The starting design is an antibody Fv, with a heavy chain (HC) and a light chain (LC), set against a mostly helical patch of a DUF1772 domain-containing protein from Actinomycetes. Every structure and binding outcome here is a computer prediction, not a measurement.

Target: MRNRLLLGLSLLSTGLLAGAFGYGAANLVPTFNAVPLDMRLEFHTELMKMNGITMQGAMAVSGLSTLALAALTRERTRSLVATAGLLTVTSFLITRFGNVPINGRIKQWAATTPPADHAKILHRWELFNDARTCTAIAAFAILIYVALYQAGKRAAEHHATHDSPVEGRGAYPGRPE

Starting design: VH: QVQLLESGAELARPGASVKLSCKASGYTFTDYTMQWVRQRPGQGLEWIGAINLRRGKLRYSQKFKGKATLTADTSSSTASMQLSSLASEDSAVYYCARWADDGSYWGQGTSVTVSS VL: DIQMTQSPSSLSASLGGKVTITCKANQDAEGVVAWYQHKPGKGPRLLIYYADELASGISSRFSGSGSGRDYSFSISNLEPEDAATYYCLQLDDLPFTFGGGTKLEIK

Modelled complex:
């Protein structure tokens, strides 16, 4: 029960994180590059005010739930969930050391004037955004695989307790009600 | 050549208002934000505020809210700052400036003297 | 508000020498610190931006460094025209704030 709830929380939070980053990469970035520069800078600055708490919250819940799940699992499942946790940590590190410093420059440019080389710097932000999106999606994909494996394992155990001959039932009925 | 030309020196009584102007040339006025800075006698530089010249967004230092009012006239490429309720501590040299990361241009400064 | 504490407040040095000026912020300025030269009767001149990047047209005799709360500015091979007042400016967060200034005299 606790492991299934923790897997659900990990899936939900990681899926929301991956979806938010994916929307950023697929929709916000092309839109930023289609509007006037001063509009992009101001909108990006205002968006960061809203995202700061929401994205930190999503990363915290994703990381903590995934690491807690890794601590409560064994064998290959532990290895897979730990890998998803490391990918989530990598997404955080890319954000903290890649995106956040450039966000600070964007904030300043919105209040002053962007430099002549702003396009190069904004492109670097976009590459960091792509990287953190990929790690979040990879973490989500691993957690989906874990959920499907656990569901298949439970189905196999159900067949072993209900459809097996009497000799097969001699070990255990593995079916809680 | 980028140039910011500020209005001439002002002498005012306490409680009066003055309007300082800054005429820009040599660049597209609306592509940049105009900054305002002051220096009181014997003191360092203080940031007053800024106006985004394309959309008119205003930013003020808290100290100067209610004291300074920033405006612009894009047809004349002129930014203005009105100083209200003048007191002796408002006596200073006032600068307009255009800042970018790798370059900045400043006006020559406008002296404001408040005396009874 | 970020406050910039600049030191020393004044400084004398010989031609051809080197000087270093520091600014300390009361909170992290994220490396968004500029250094200005100000001579009487003229507007300030930008020398260094983003703590360590040389502004366009500025001699490599000027340099900057620092991160977080601690920033330094240096002038090497001092020339007579380097006599001026120097300011740090943080541009990380509003309101933008200057250091108190350092008056440099050349002996």
């Amino acid at each position: 029960m606790r492991n299934r709830l923790l897997l659900g929380l990990s899936l939900l939070s990681t899926g929301l994180l991956a979806g938010a980053f994916g929307y950023g990469a697929a929709n916000l970035v092309p839109t930023f590059n289609a509007v006037p520069l001063d509009m992009r800078l101001e909108f990006h600055t205002e968006l960061m005010k809203m995202n700061g708490i929401t994205m930190q919250g999503a990363m915290a819940v994703s990381g903590l739930s995934t690491l807690a799940l890794a601590a409560l699992t064994r064998e290959r499942t532990r290895s897979l969930v730990a890998t998803a946790g490391l990918l989530t940590v990598t997404s955080f590190l890319i954000t903290r050391f890649g995106n956040v410093p450039i966000n600070g420059r964007i904030k300043q440019w919105a209040a002053t004037t962007p430099p002549a080389d702003h396009a190069k710097i904004l492109h670097r932000w976009e590459l960091f955004n792509d990287a953190r999106t990929c790690t979040a999606i990879a973490a989500f994909a691993i957690l989906i695989y874990v959920a499907l494996y656990q569901a298949g394992k439970r189905a196999a155990e159900h067949h072993a307790t209900h459809d097996s001959p009497v000799e097969g039932r001699g070990a255990y009925p593995g079916r809680p009600e | 050549q980028v140039q910011l030309l500020e209005s001439g020196a002002e002498l005012a009584r306490p409680g009066a208002s003055v309007k300082l102007s800054c005429k820009a040339s040599g660049y597209t006025f609306t592509d940049y934000t105009m900054q305002w800075v002051r220096q009181r006698p014997g003191q360092g530089l203080e940031w007053i505020g800024a106006i985004n010249l394309r959309r008119g967004k205003l930013r003020y230092s808290q100290k100067f809210k209610g004291k300074a009012t920033l405006t612009a006239d894009t047809s004349s490429s002129t930014a203005s700052m009105q100083l209200s309720s003048l007191a002796s501590e408002d006596s200073a040299v006032y600068y307009c400036a255009r800042w970018a990361d790798d370059g900045s241009y400043w006006g020559q400064g406008t002296s404001v003297t408040v005396s009874s | 508000d970020i406050q910039m504490t600049q030191s020393p407040s004044s400084l004398s040095a010989s031609l051809g020498g080197k000087v270093t000026i520091t600014c300390k912020a009361n909170q992290d300025a994220e490396g968004v610190v500029a250094w200005y030269q100000h001579k009487p009767g003229k507007g300030p001149r930008l020398l260094i931006y983003y703590a360590d990047e040389l502004a366009s047209g500025i001699s490599s005799r000027f340099s900057g460094s620092g991160s977080g709360r601690d920033y330094s500015f240096s002038i090497s091979n001092l020339e007579p025209e380097d006599a001026a007042t120097y300011y740090c400016l943080q541009l990380d967060d509003l309101p933008f704030t200057f250091g108190g200034g350092t008056k440099l005299e050349i002996k």

Numbering runs sequentially along each chain rather than by an antibody scheme. Binder residues are marked HC or LC, and unmarked ones belong to the target.

The HC loops meet the target from A111 to P115, where a helix gives way to a loop. HC D101 hydrogen-bonds to Q108 and W109, while HC R54, R55 and K57 face the acidic D38 and E42. The LC lies along R105 to T112. Each trial mutates the incumbent, the best design so far.

Problem 1. HC W99 packs on T112 and bonds to T113 through its backbone, HC A100 grazes T113, and the LC D92 backbone bonds to K107. Hypothetically, would HC W99L, HC A100V and LC D92F make predicted binding worse or better?

Solution. Better, and this becomes the incumbent. HC L99 keeps the tryptophan's contacts, HC V100 rests on T113 and P115, and LC F92 lies against G104 and K107. Added nonpolar contact probably helps, though no one mutation can take the credit.

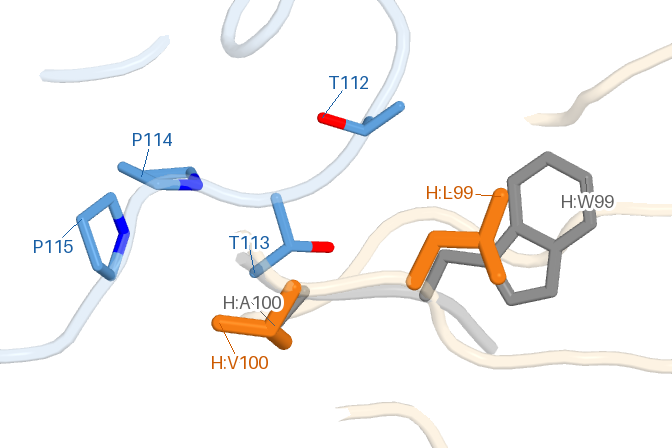
HC W99L and A100V beside T112, T113 and P115, with old side chains gray, new ones orange and target residues blue. Here and below, any dashes link polar atoms that lie close in one sampled model; the description keeps to bonds found in a majority of the models.

Problem 2. HC N52 just reaches D38, and LC Y50 packs on R105 and hydrogen-bonds to W109. Suppose someone swaps in HC N52R and LC Y50E. Is that an upgrade for predicted binding?

Solution. No, a large downgrade. The charges look complementary to D38 and R105, but the model cannot place the binder reliably. Losing the ring against R105 may matter, as may crowding another arginine into a basic loop.

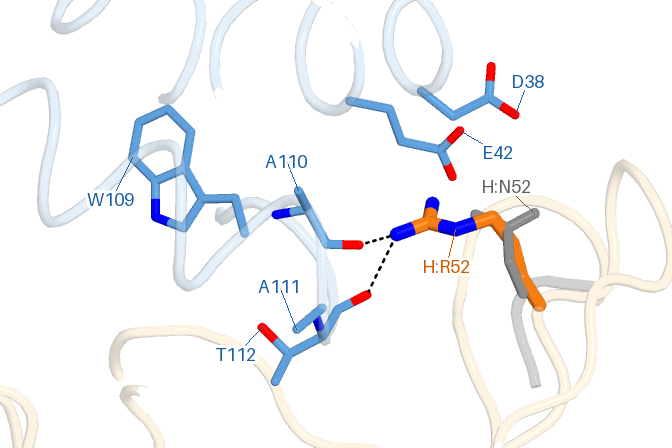
HC N52R with D38, E42 and W109 to T112.

Problem 3. HC R54 now only brushes D38, while LC Y50 meets R105 and W109. True or false: the HC R54F, LC Y50D variant is predicted to bind less tightly than the incumbent.

Solution. True, far less tightly, with no dependable binding position. A second failure with an acid at LC 50 hints that charge cannot replace the ring, although HC R54F could also be responsible.

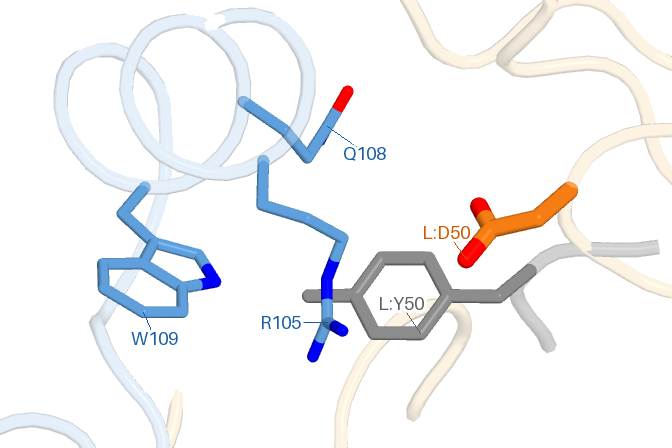
LC Y50D with R105, Q108 and W109.

Problem 4. HC Y32 rests on T113, and LC F92 on G104 and K107. Would HC Y32A with LC F92Y make predicted binding worse or better?

Solution. Better, and both are carried forward. Each new residue keeps its predecessor's partners, so the contacts do not explain the gain. They do suggest that a methyl group is enough to reach T113.

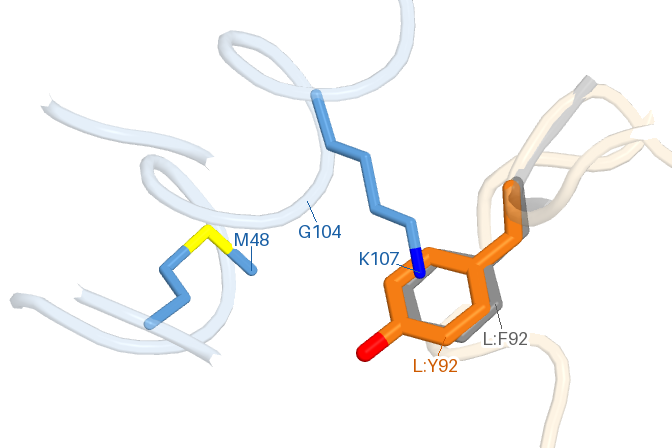
LC F92Y with M48, G104 and K107.

Problem 5. HC R55 forms a salt bridge with D38, and LC F96 covers A111 and T112. Suppose HC R55K and LC F96N go in. Is that an upgrade for predicted binding?

Solution. No, a steep downgrade, and the modelled placement is uncertain. Lysine keeps the charge but lacks arginine's flat, forked tip. Asparagine is smaller and more polar than phenylalanine, and probably a poor cover for the methyl groups of A111 and T112.

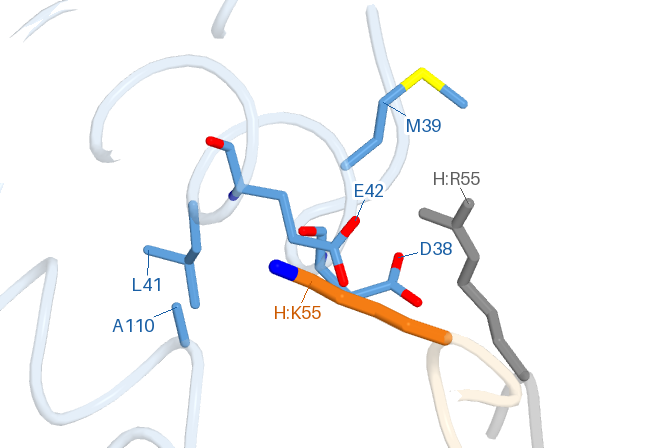
HC R55K, overlaid on the earlier design's pose, with D38, E42 and their neighbours.

Problem 6. HC V100 sits against T113 and P115, and LC F96 against A111 and T112. True or false: the HC V100L, LC F96G variant is expected to bind less tightly than the incumbent.

Solution. True, by a wide margin, and no trustworthy complex emerges. Glycine removes the side chain altogether and plausibly leaves a hollow, though leucine might also be too long for the valine's space.

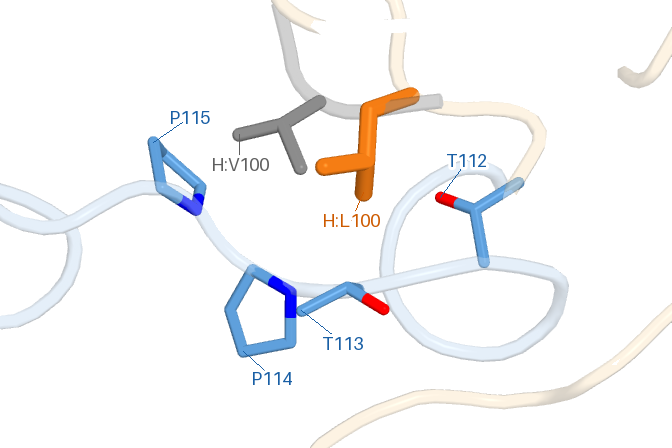
HC V100L with T112 to P115.

Problem 7. HC A32 touches T113, HC N52 skims D38, and LC Y50 meets R105 and W109. Hypothetically, would HC A32R, HC N52L and LC Y50F make predicted binding worse or better?

Solution. Much worse. The model finds no convincing fit, so there are no contacts to interpret. The HC mutations add a bulky charge and remove a polar amide, while the LC loses only a hydroxyl, but their effects cannot be separated.

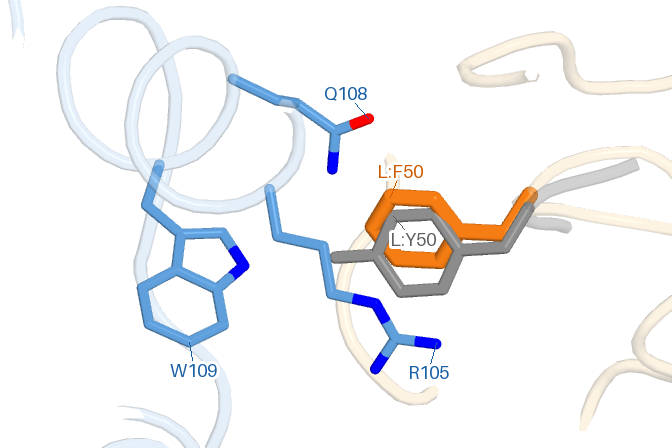
LC Y50F with R105, Q108 and W109.

Problem 8. HC A32 packs on T113, and LC Y92 on G104 and K107. Suppose HC A32Y and LC Y92D restore the starting residues. Is that an upgrade for predicted binding?

Solution. No, a major downgrade. HC Y32 still meets T113, and LC D92 makes a backbone hydrogen bond and a salt bridge with K107. However, the packing on G104 goes, along with the links from LC D93 to K107, LC Y50 to W109 and HC R59 to E42. Covering K107 may be worth more than pairing with it from this position.

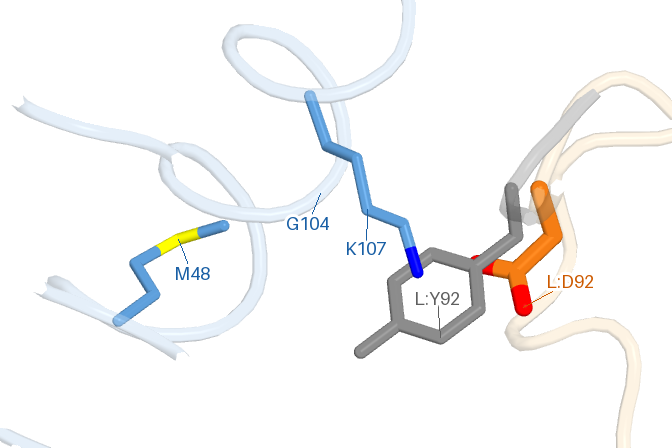
LC Y92D with M48, G104 and K107.

Problem 9. LC Y50 packs on R105 and hydrogen-bonds to W109, while LC Y92 lies on G104 and K107. True or false: the LC Y50F, LC Y92L variant is predicted to bind less tightly than the incumbent.

Solution. False; it is predicted to bind more tightly and becomes the incumbent. LC F50 gives up the hydrogen bond but packs on both R105 and Q108. LC L92 stays against K107, whose salt bridge passes from LC D93 to LC E30. Nonpolar groups seem to suit the carbon stems of these long target side chains, and LC Y50F alone probably does not explain the failure in trial 7.

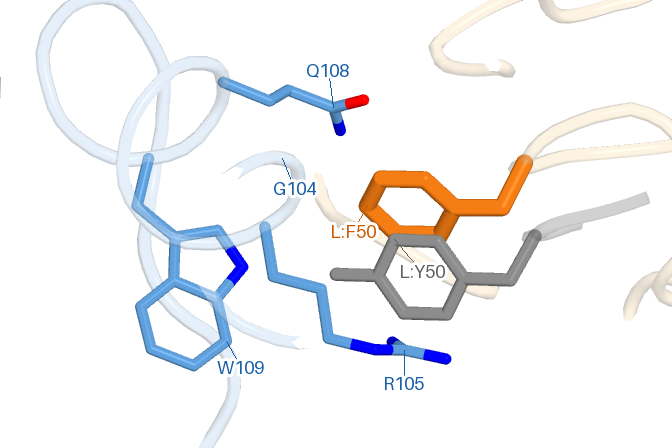
LC Y50F with G104, R105, Q108 and W109.

Problem 10. LC V32 touches G104 and Q108, and LC L91 also packs on Q108. Would LC V32I with LC L91I make predicted binding worse or better?

Solution. Far worse. Both isoleucines reach Q108, but LC 32 loses G104, and K107 switches back from LC E30 to LC D93. Such mild substitutions doing so much harm suggests a close fit in which shape matters.

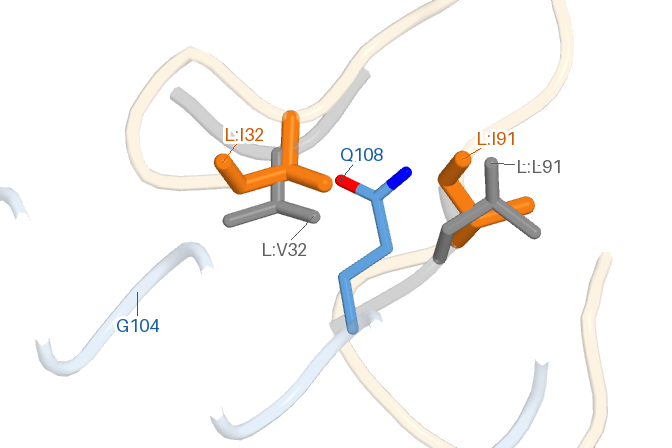
LC V32I and L91I with G104 and Q108.

Problem 11. HC Q35 hydrogen-bonds to the A111 backbone, and HC N52 hardly reaches D38. Suppose someone introduces HC Q35D and HC N52Q. Is that an upgrade for predicted binding?

Solution. No, a large downgrade. HC Q52 gains a hydrogen bond to D38, but HC D35 has no lasting hold on the target. Aspartate is shorter than glutamine and cannot normally donate a hydrogen bond to a backbone carbonyl, which may be the greater loss.

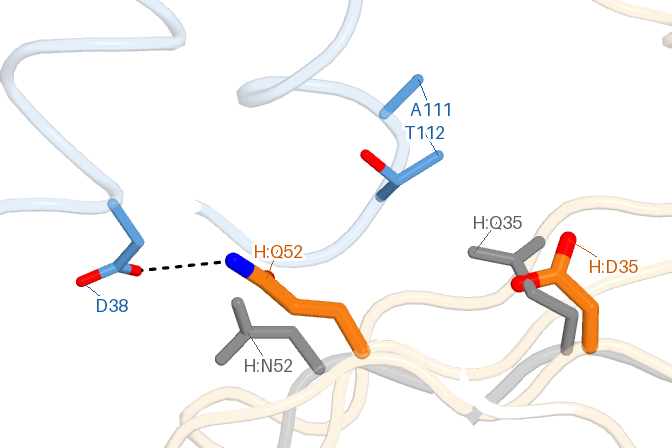
HC N52Q and Q35D with D38, A111 and T112.

Problem 12. HC R55 packs and pairs with D38, and LC F50 lies on R105 and Q108. True or false: the HC R55L, LC F50W variant is expected to bind less tightly than the incumbent.

Solution. True. HC L55 still touches D38 but cannot form the salt bridge, a likely cost. LC W50 stays on R105 and trades packing on Q108 for a hydrogen bond, which may be a poor exchange.

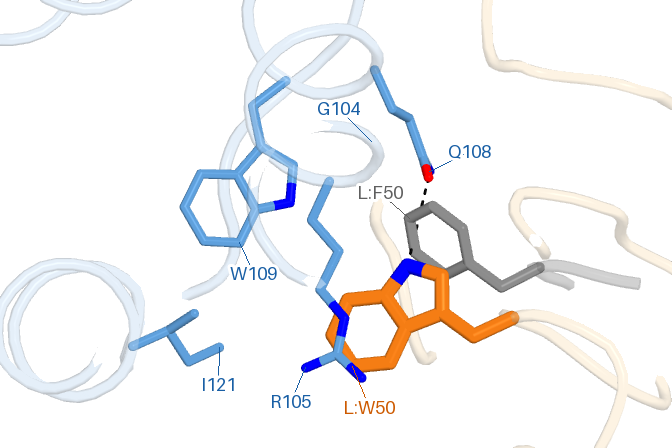
LC F50W with R105, Q108, W109 and their neighbours.

Problem 13. HC D101 pairs with R105, hydrogen-bonds to Q108 and W109, and packs on W109 and P115. LC E30 pairs with K107. Hypothetically, would HC D101G and LC E30D make predicted binding worse or better?

Solution. Much worse. HC G101 offers only a backbone bond to T113, and the shorter LC D30 lets go of K107. LC F50 also loses Q108, and HC D102 comes close to the like-charged D117. Dismantling the HC D101 network is probably the main harm.

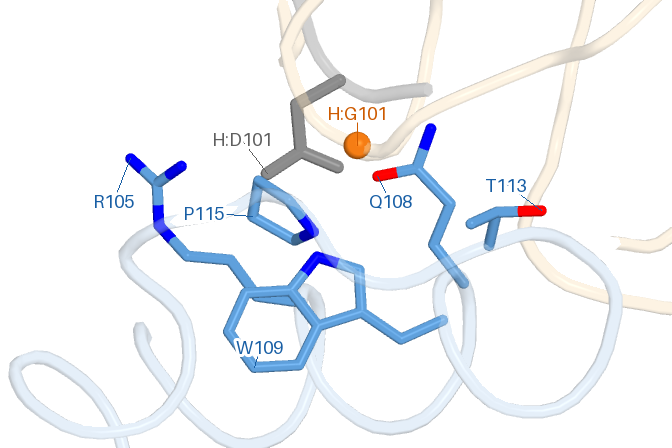
HC D101G with R105, Q108, W109, T113 and P115.

Problem 14. HC A32 rests on T113, HC N52 grazes D38, and LC A29 makes no regular contact. Suppose HC A32Y, HC N52D and LC A29V go in. Is that an upgrade for predicted binding?

Solution. No, a severe downgrade. HC Y32 keeps T113, HC D52 brushes T112, and LC V29 stays clear of the target. HC R55 gains contacts with W109, A110 and T112, but HC Q35 and HC L99 lose their grip on A111 to T113. An acid near D38 may be unsettling the HC's position.

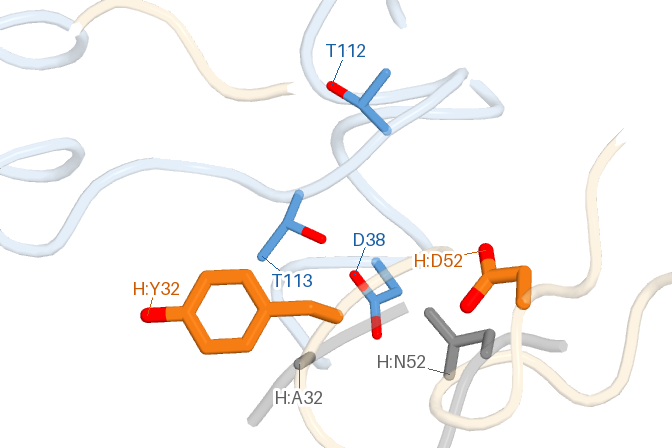
HC A32Y and N52D with D38, T112 and T113.

Problem 15. LC V32, F50 and L91 surround Q108, with LC V32 also on G104 and LC F50 on R105. True or false: the LC V32L, F50T, L91N variant is predicted to bind less tightly than the incumbent.

Solution. True, far less tightly. LC L32 meets G104 and R105, LC T50 scarcely reaches R105, and LC N91 packs against and hydrogen-bonds to Q108. HC D101 loses Q108, LC E30 yields K107 to LC D93, and LC F96 leaves A111. The new hydrogen bond apparently cannot make up for the disrupted packing.

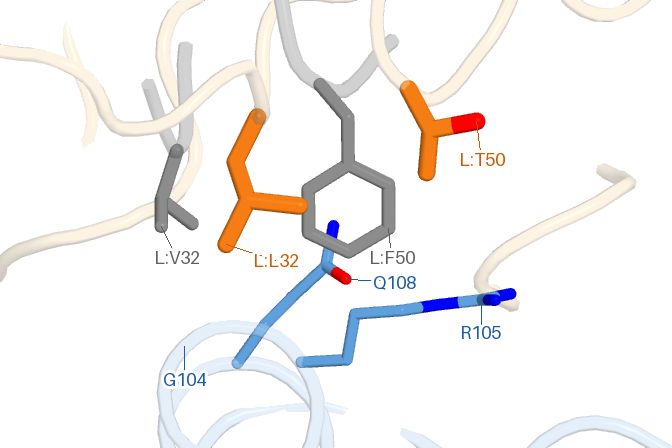
LC V32L and F50T with G104, R105 and Q108.

Problem 16. LC E53 skims R105, and LC F96 covers A111 and T112. Would LC E53Y with LC F96L make predicted binding worse or better?

Solution. Worse. LC Y53 makes no stable contact, LC L96 only grazes A111 and T112, and HC D101 loses its bond to Q108. Leucine is nonpolar but seems too small to fill the ring's place.

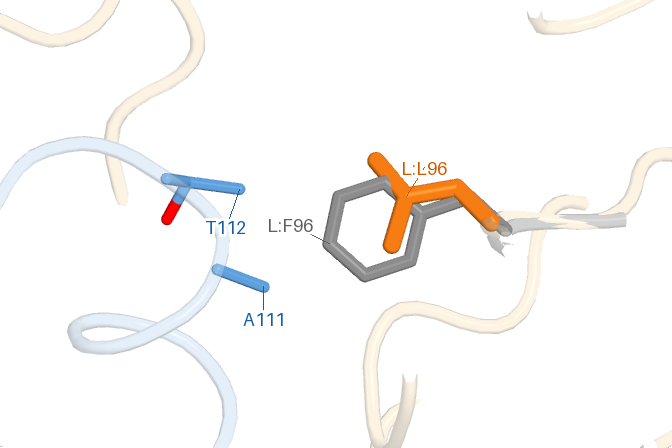
LC F96L with A111 and T112.

Problem 17. HC L99 packs on T112 and bonds backbone to backbone with T113, LC E30 pairs with K107, and LC F50 lies on R105 and Q108. Suppose someone swaps in HC L99Q, LC E30I and LC F50W. Is that an upgrade for predicted binding?

Solution. No, a downgrade. HC Q99 keeps the leucine's contacts, LC I30 packs on the target's V100 while LC D93 takes over K107, and LC W50 again hydrogen-bonds to Q108 instead of packing on it. That exchange may be costly, but the contacts reveal no clear cause.

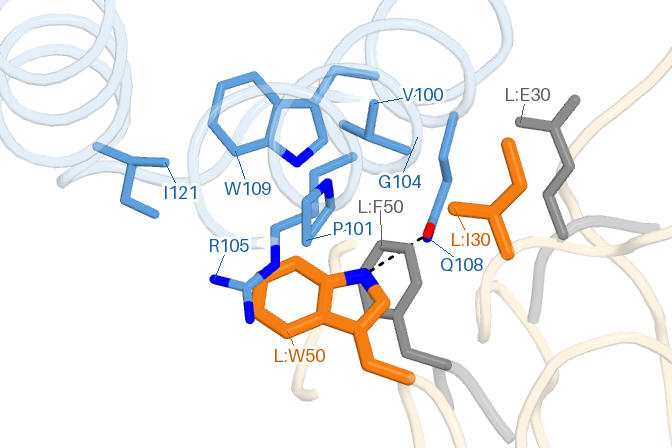
LC F50W and E30I with the target's V100, R105, Q108 and their neighbours.

The best design overall comes from trial 9 and differs from the start by HC Y32A, W99L and A100V and LC Y50F and D92L. It is predicted to bind far better than the start, with moderate confidence in the modelled interface.

Final design: VH: QVQLLESGAELARPGASVKLSCKASGYTFTDATMQWVRQRPGQGLEWIGAINLRRGKLRYSQKFKGKATLTADTSSSTASMQLSSLASEDSAVYYCARLVDDGSYWGQGTSVTVSS VL: DIQMTQSPSSLSASLGGKVTITCKANQDAEGVVAWYQHKPGKGPRLLIYFADELASGISSRFSGSGSGRDYSFSISNLEPEDAATYYCLQLLDLPFTFGGGTKLEIK

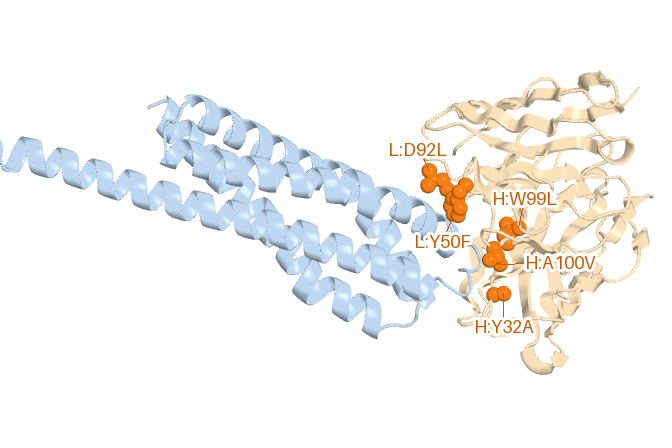
The final complex, with the target pale blue, the binder pale orange and side chains that differ from the start as orange spheres.

Every trial changes several residues, so preferences at individual positions are inferences. The predictions favor a polar anchor surrounded by well-fitted nonpolar side chains. The anchor is the aspartate at HC 101, which engages R105, Q108 and W109. Along the helix from G104 to Q108, they favor phenylalanine at LC 50, valine at LC 32, leucine at LC 91, and leucine or an aromatic ring at LC 92.

From A111 to P115, the favored residues are phenylalanine at LC 96, leucine at HC 99, valine at HC 100 and a small side chain at HC 32, with HC T33 and Q35 bonding to the target backbone. Charges belong at the edges: HC R55 for D38, HC K57 and R59 for E42, and LC E30 for K107.

The predictions argue against acids at LC 50, LC 92 and HC 35, smaller residues at LC 96, tryptophan at LC 50, and reshaping the packing around Q108. All the variants that replace HC N52 or HC R55 also fare worse. On this target, a new hydrogen bond or salt bridge is not expected to pay if it costs an established fit.